Interviewer: The target is a bacterial TrkA family potassium uptake protein, or possibly one domain of it. At this site, greasy side chains on helices and strands lie among arginines and glutamates, so a binder has to cover nonpolar surface while accommodating charge. Our starting point is an 87-residue minibinder.

The target sequence: MSDRVVKRAAVIGLGRFGRAVARTLSELGVEVLAIDRELRFVEMVKNEVSLAVCVDATQESALEELDVGKVDLLVIGVGELFEENVLITSWAAEAGIPQIITRAGSPLRRRILERVGATRVLFAEQEMGQRLAQSLVRGDTIEFVDLPEGHSLRDIDVPKAFVGKTIGELQLRRRHGLAVLAVRRISLAEGKSERRVFPVPDGDLRFAAGDRLSVIASNEDFARLEP

The starting binder: MKLEFRPDYQLRIYKDGEVVMNVVLGDALDYFLENGFSDDTVFEILMIVYLIILDALPELTKEQRKQILDWFFEVAKEYRRRKKEKQ

How should I take your answers?

Designer: Every structure and every effect on binding described here is computed, not measured. Each variant is compared with the reference, meaning the best design so far.

Interviewer: Do V24F and L54E together make this a weaker binder?

Designer: No, it is predicted to be a stronger one. On the binder's third strand, Phe24 keeps the backbone hydrogen bond to the target's Leu181 and adds side-chain packing against Ile167 and Leu205. On the binder's second helix, Leu54 rests against the target's Arg115, whereas Glu54 forms a salt bridge with it. Either the extra nonpolar contact or the charge pairing could be responsible. Both replacements enter the reference.

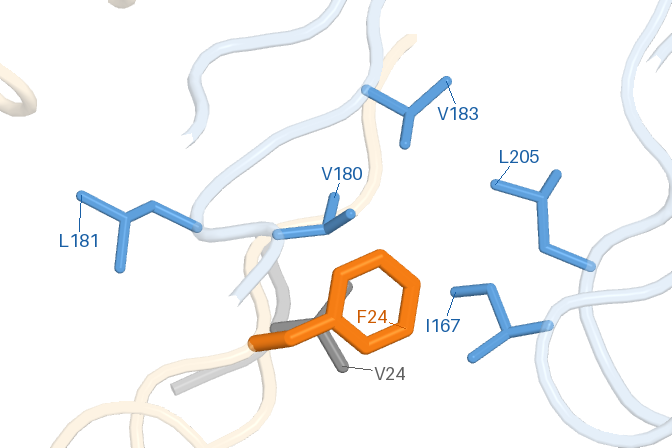
V24F near the target's Ile167, Leu181 and Leu205, with the old side chain gray, the new one orange and target residues blue. Dashes in these pictures mark polar contacts in a single prediction; the discussion ignores those that don't recur across predictions.

Interviewer: What happens to binding when the binder carries M21F and E54L?

Designer: It is predicted to stay level. On the third strand, Phe21 retains methionine's contact with the target's Arg184 and also reaches Ala182. Leu54 gives up the salt bridge and again simply leans on Arg115. That bridge may be dispensable, or the added packing may offset its loss. The reference stands.

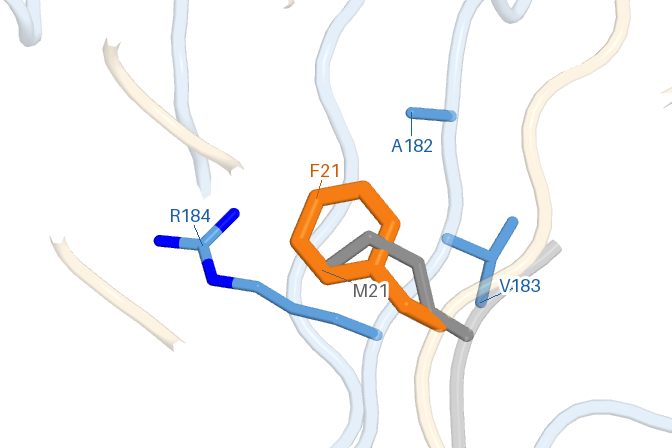
M21F beside the target's Ala182, Val183 and Arg184.

Interviewer: Is the interaction likely to be reinforced by F43N?

Designer: No, the prediction leaves it about as it is. Phe43, on the binder's second helix, lies against the target's Phe82, Glu83 and Val86. The small, polar asparagine makes no lasting contact, and the binder's Lys66 also loses its salt bridge to the target's Glu94. The contacts don't explain why this costs so little. Phe43 stays in the reference.

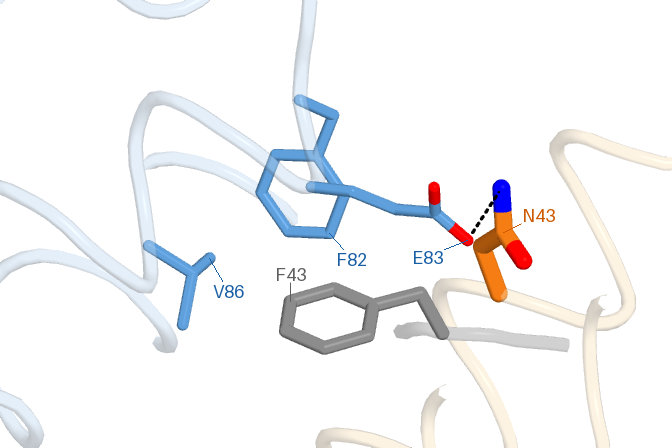
F43N with the target's Phe82, Glu83 and Val86.

Interviewer: Should I expect Y31R with R80K to leave binding intact, or change it?

Designer: Expect a change for the worse. Tyr31, on the binder's first helix, hydrogen-bonds to the target's His151 and packs against His151, Ala179 and Ile216. Arg31 loses all that and brings positive charge close to the target's Arg173, and the binder shifts position. On the third helix, Lys80 preserves arginine's salt bridge with the target's Glu83, so I suspect position 31. Neither replacement is kept.

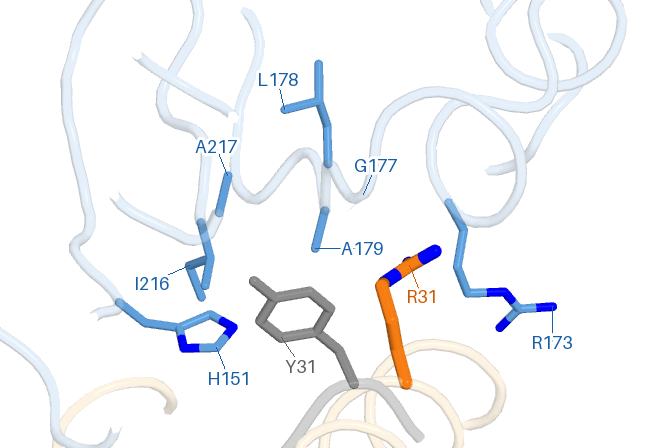
Y31R among the target's His151, Arg173, Ala179 and Ile216.

Interviewer: Does R80M weaken the binder?

Designer: No, predicted binding is essentially unchanged. Neutral methionine cannot form the salt bridge to the target's Glu83 and finds no other steady partner. That charge pair seems to contribute little, perhaps because water competes for both partners. The reference retains Arg80.

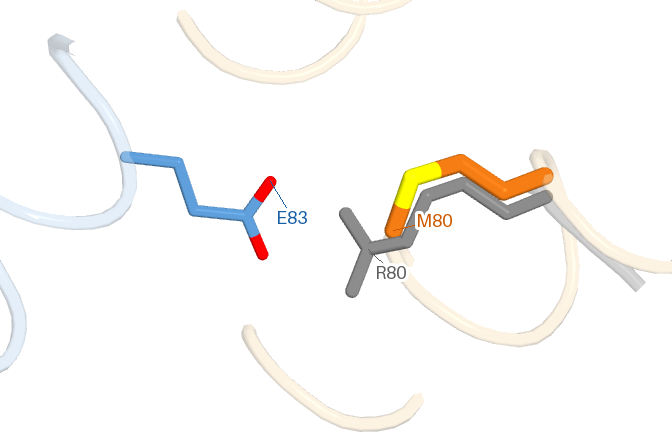
R80M and the target's Glu83.

Interviewer: What happens with I45R?

Designer: Binding is predicted to deteriorate. From the binder's second helix, Ile45 touches the target's Leu147, Leu153 and Ile216, all nonpolar strand residues. Arginine holds on to Leu147 alone and gains no salt bridge. The likely cost is poorer packing together with an unpaired charge in greasy surroundings, so Ile45 remains.

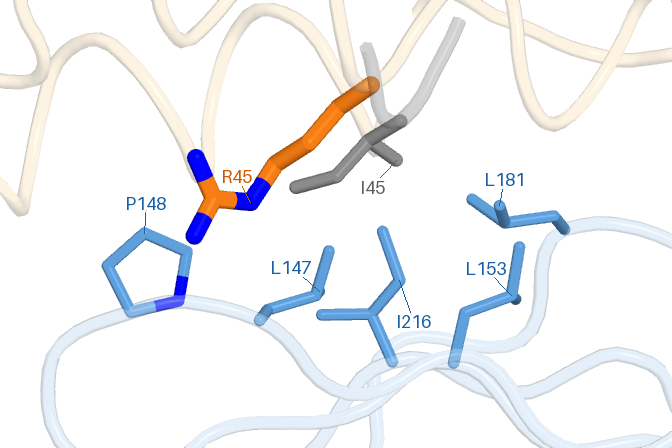
I45R near the target's Leu147, Leu153 and Ile216.

Interviewer: Are A28F and F43Y likely to reinforce the interaction?

Designer: Yes, the prediction is a stronger interaction. Ala28, on the binder's first helix, only grazes the target's Leu181. Phe28 spreads across Ala179, Val180, Leu181 and Val200, apparently filling room that a methyl group leaves empty. Tyr43 meets the same target residues as phenylalanine, which points toward position 28, though no variant separates the two.

The binder also settles differently. Its Met21 and Val23 now touch the target's Pro199, its Asn22 loses a backbone hydrogen bond to Val183, and its Phe24 leaves Ile167 and pairs with the backbone of Val200. This variant becomes the reference.

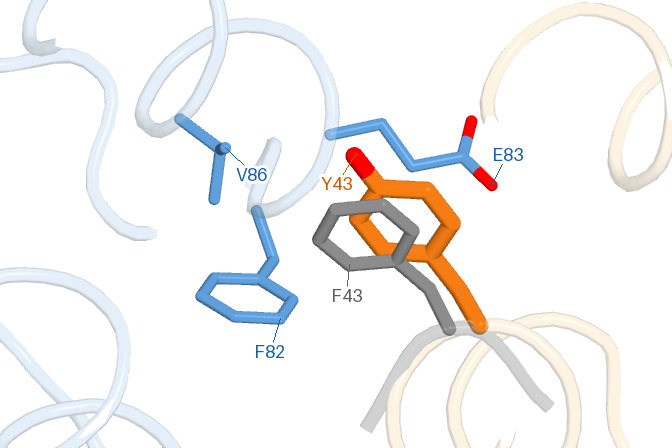
F43Y against the target's Phe82, Glu83 and Val86.

Interviewer: Should I expect V49R to leave binding intact?

Designer: No, it changes the prediction greatly for the worse. Val49, on the binder's second helix, nestles against the target's Leu181 and Val200, which the binder's Phe28 also touches. With arginine, no reliable bound arrangement emerges, so I cannot describe new contacts. A long, charged side chain probably cannot fit into this nonpolar cluster. Val49 stays.

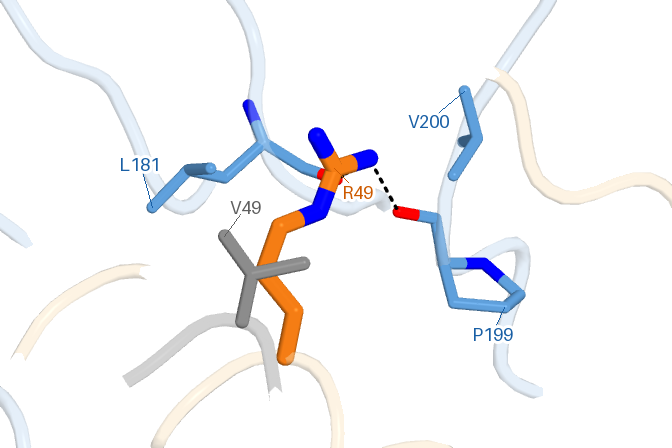
V49R with the target's Leu181, Pro199 and Val200.

Interviewer: Do Y31F and D40E make it a weaker binder?

Designer: No, computed binding is much the same. Without the hydroxyl, the binder's Phe31 loses tyrosine's hydrogen bonds to the target backbone at Gly177 and Ile216, but its ring still packs on Arg173, Ala179 and Ile216. On the second helix, Asp40 hardly reaches the target's Arg109, while the longer Glu40 forms a salt bridge with it. The ring may matter more than the hydroxyl, although a gain at position 40 could hide a loss. Neither is carried forward.

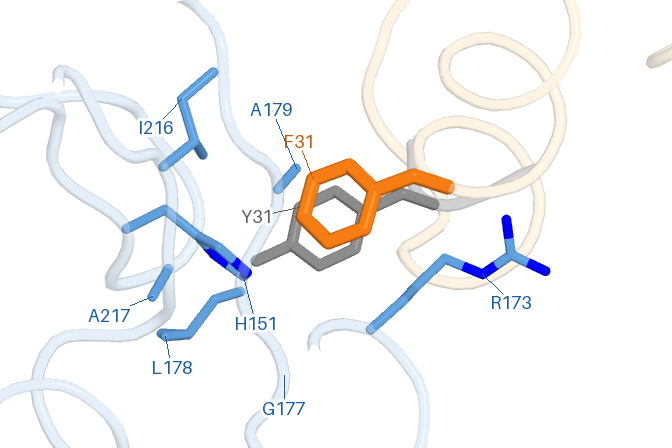
Y31F beside the target's Arg173, Gly177, Ala179 and Ile216.

Interviewer: What happens to binding with F24V?

Designer: It is expected to stay level. The binder's Val24 keeps the backbone hydrogen bond to the target's Val200 and the contact with Asp202, while losing Pro201. Backbone pairing needs no large side chain, which may be why valine suffices here. This says little about the earlier arrangement, where the ring had different neighbors. The reference keeps Phe24.

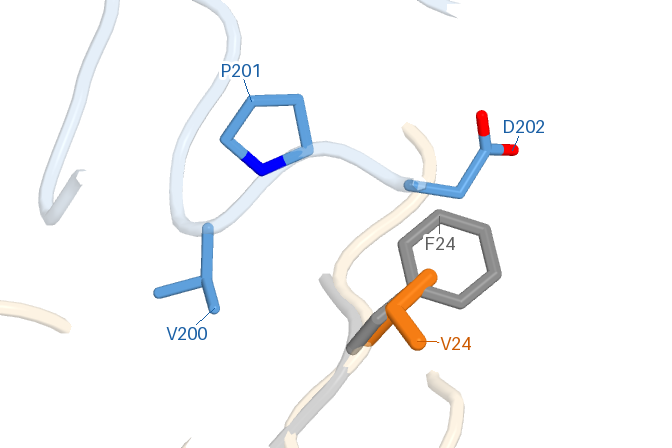
F24V along the target's Val200, Pro201 and Asp202.

Interviewer: Is the interaction likely to be reinforced by V20W and R80K?

Designer: No, it is predicted to remain as it is. Val20, on the binder's third strand, just brushes the target's Arg196. Trp20 packs against that residue and makes a backbone hydrogen bond to it, while Lys80 again maintains the bridge to Glu83. Added contact at the margin of the site seems to earn little, and both are set aside.

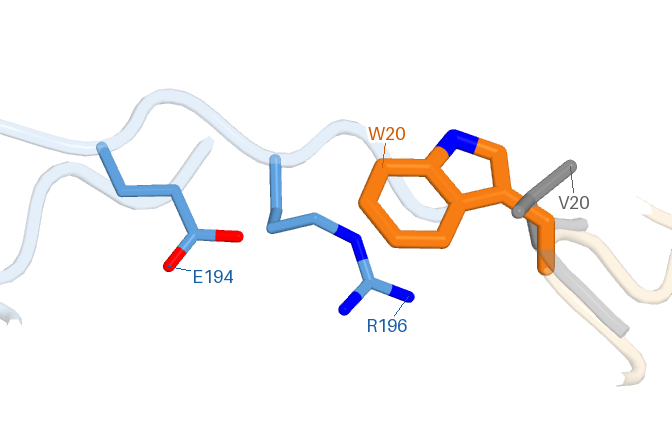
V20W near the target's Glu194 and Arg196.

Interviewer: Should I expect F37W and K66Q to change binding?

Designer: Expect them to leave it intact. In a binder loop, Phe37 touches the target's His151 and Ile216, and the larger tryptophan adds Leu147 and Pro148. On the third helix, Lys66 pairs with the target's Glu60 in this reference, whereas Gln66 hydrogen-bonds to Ser90 and lies against Glu94. Meanwhile the binder's Tyr31 and Asn35 lose hydrogen bonds to the target, so gains and losses may cancel. The reference is unchanged.

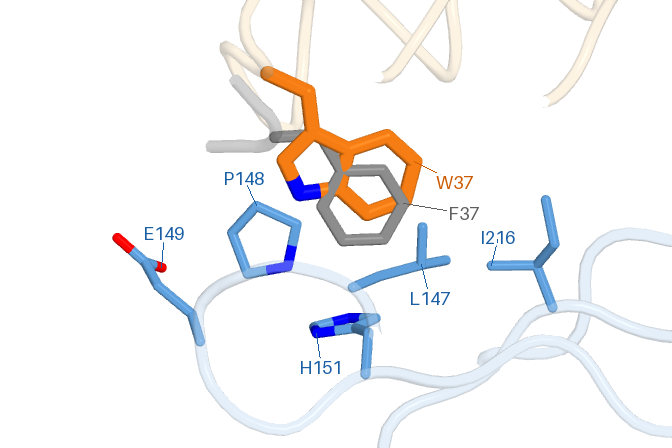
F37W with the target's Leu147, Pro148, His151 and Ile216.

Interviewer: Do F24I and F28K make it a weaker binder?

Designer: Yes, far weaker in the prediction. The binder's Ile24 makes the same contacts as the tolerated valine, so suspicion falls on Lys28. It still reaches the target's Ala179, Val180 and Val200, but loses Leu181 and puts a charge where an aromatic ring covered nonpolar surface. A similar list of neighbors can conceal very different chemistry. Neither replacement is kept.

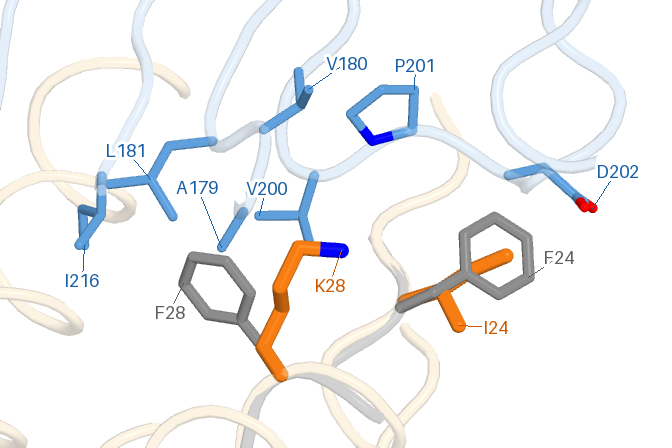
F28K and F24I with the target's Ala179, Val180, Leu181, Val200 and Asp202.

Interviewer: What happens when the binder carries M47V and K62I?

Designer: Predicted binding holds level. Met47, on the second helix, contacts the target's Phe82, Val86 and Ile112. The shorter valine keeps Ile112 and exchanges the others for Leu108. On the third helix, Lys62 has no regular partner, while Ile62 touches the target's Glu94. Position 47 seems able to trade one nonpolar contact for another. The reference stands.

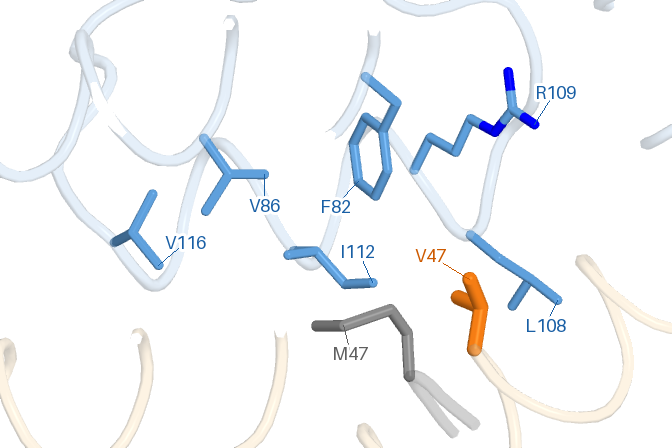
M47V among the target's Phe82, Val86, Leu108 and Ile112.

Interviewer: Are Y31E and I52E likely to reinforce the interaction?

Designer: No, they are predicted to undermine it severely. In the reference, the binder's Tyr31 covers the target's Arg173, Ala179 and Ile216, and Ile52, on the second helix, sits against Ala182 and Pro199. With both glutamates, there is no trustworthy model of the complex. Stripping two packing side chains and introducing carboxylates is a plausible cause, even with target arginines nearby, but I cannot divide the blame. Both are discarded.

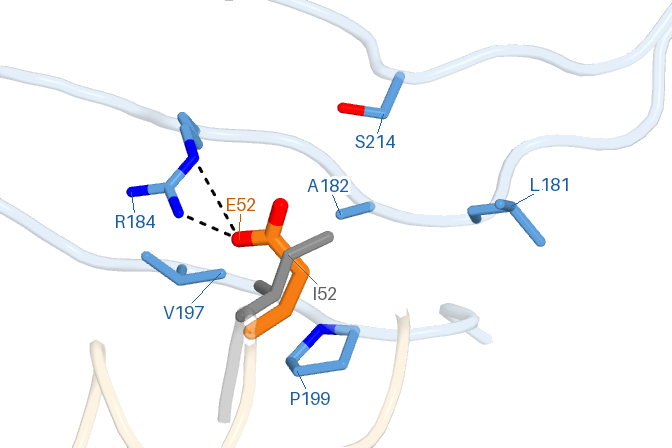
I52E near the target's Ala182, Arg184 and Pro199.

Interviewer: Should I expect N35R to leave binding intact, or change it?

Designer: Expect it to change binding for the better. On the binder's first helix, Arg35 hydrogen-bonds to and packs against the target's His151, just as asparagine does, so its own contacts don't explain the gain. Nearby, the binder's Tyr31 gains packing with the target's His151, Gly177 and Leu178, while its Phe28 loses Ala179 and Val180. The longer side chain may help the helix seat differently. Arg35 joins the reference.

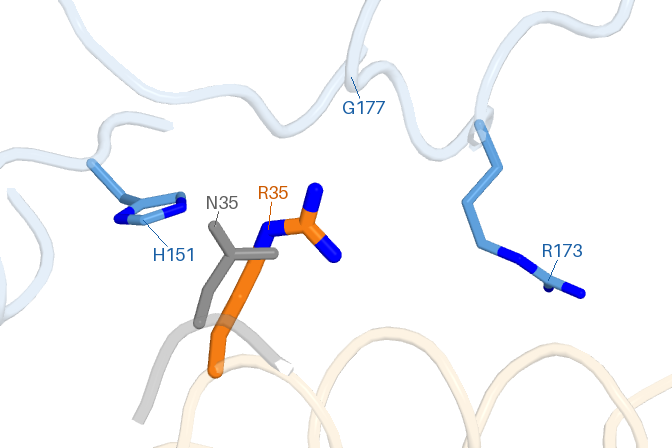
N35R beside the target's His151, Arg173 and Gly177.

Interviewer: Which design comes out best overall?

Designer: That one, carrying V24F, A28F, N35R, F43Y and L54E. It is predicted to bind far better than the starting design, and its interface is modelled with confidence.

Its sequence: MKLEFRPDYQLRIYKDGEVVMNVFLGDFLDYFLERGFSDDTVYEILMIVYLIIEDALPELTKEQRKQILDWFFEVAKEYRRRKKEKQ

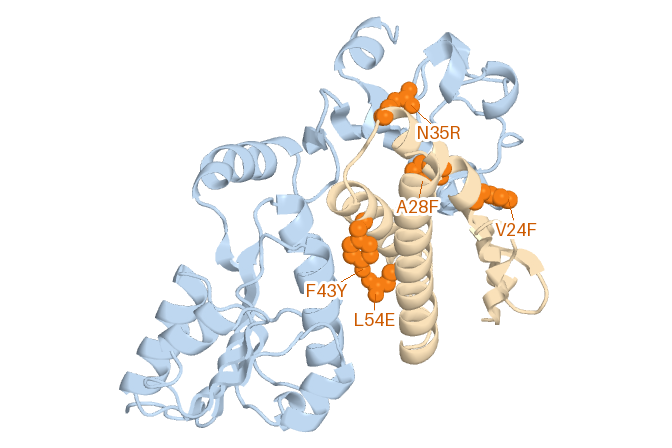
The final complex, with the target pale blue, the binder pale orange and side chains that differ from the start as orange spheres.

Interviewer: So what does this target want from a binder?

Designer: The predictions favor nonpolar cover over the target's Leu181, Val200, Ile216 and their neighbors. On the binder, that means phenylalanine at 28, an aromatic ring at 31, and aliphatic side chains at 45, 49 and probably 52. They also favor Arg35 beside the target's His151. Position 24 supplies backbone pairing and accepts either valine or phenylalanine. Glu54 suits the target's Arg115, though its separate benefit is uncertain, and positions 43 and 80 appear forgiving.

Extra bulk or charge pairs around the margins bring little predicted gain. Above all, avoid charge in the nonpolar center: every variant that puts it at binder position 28, 31, 45, 49 or 52 is predicted to bind worse.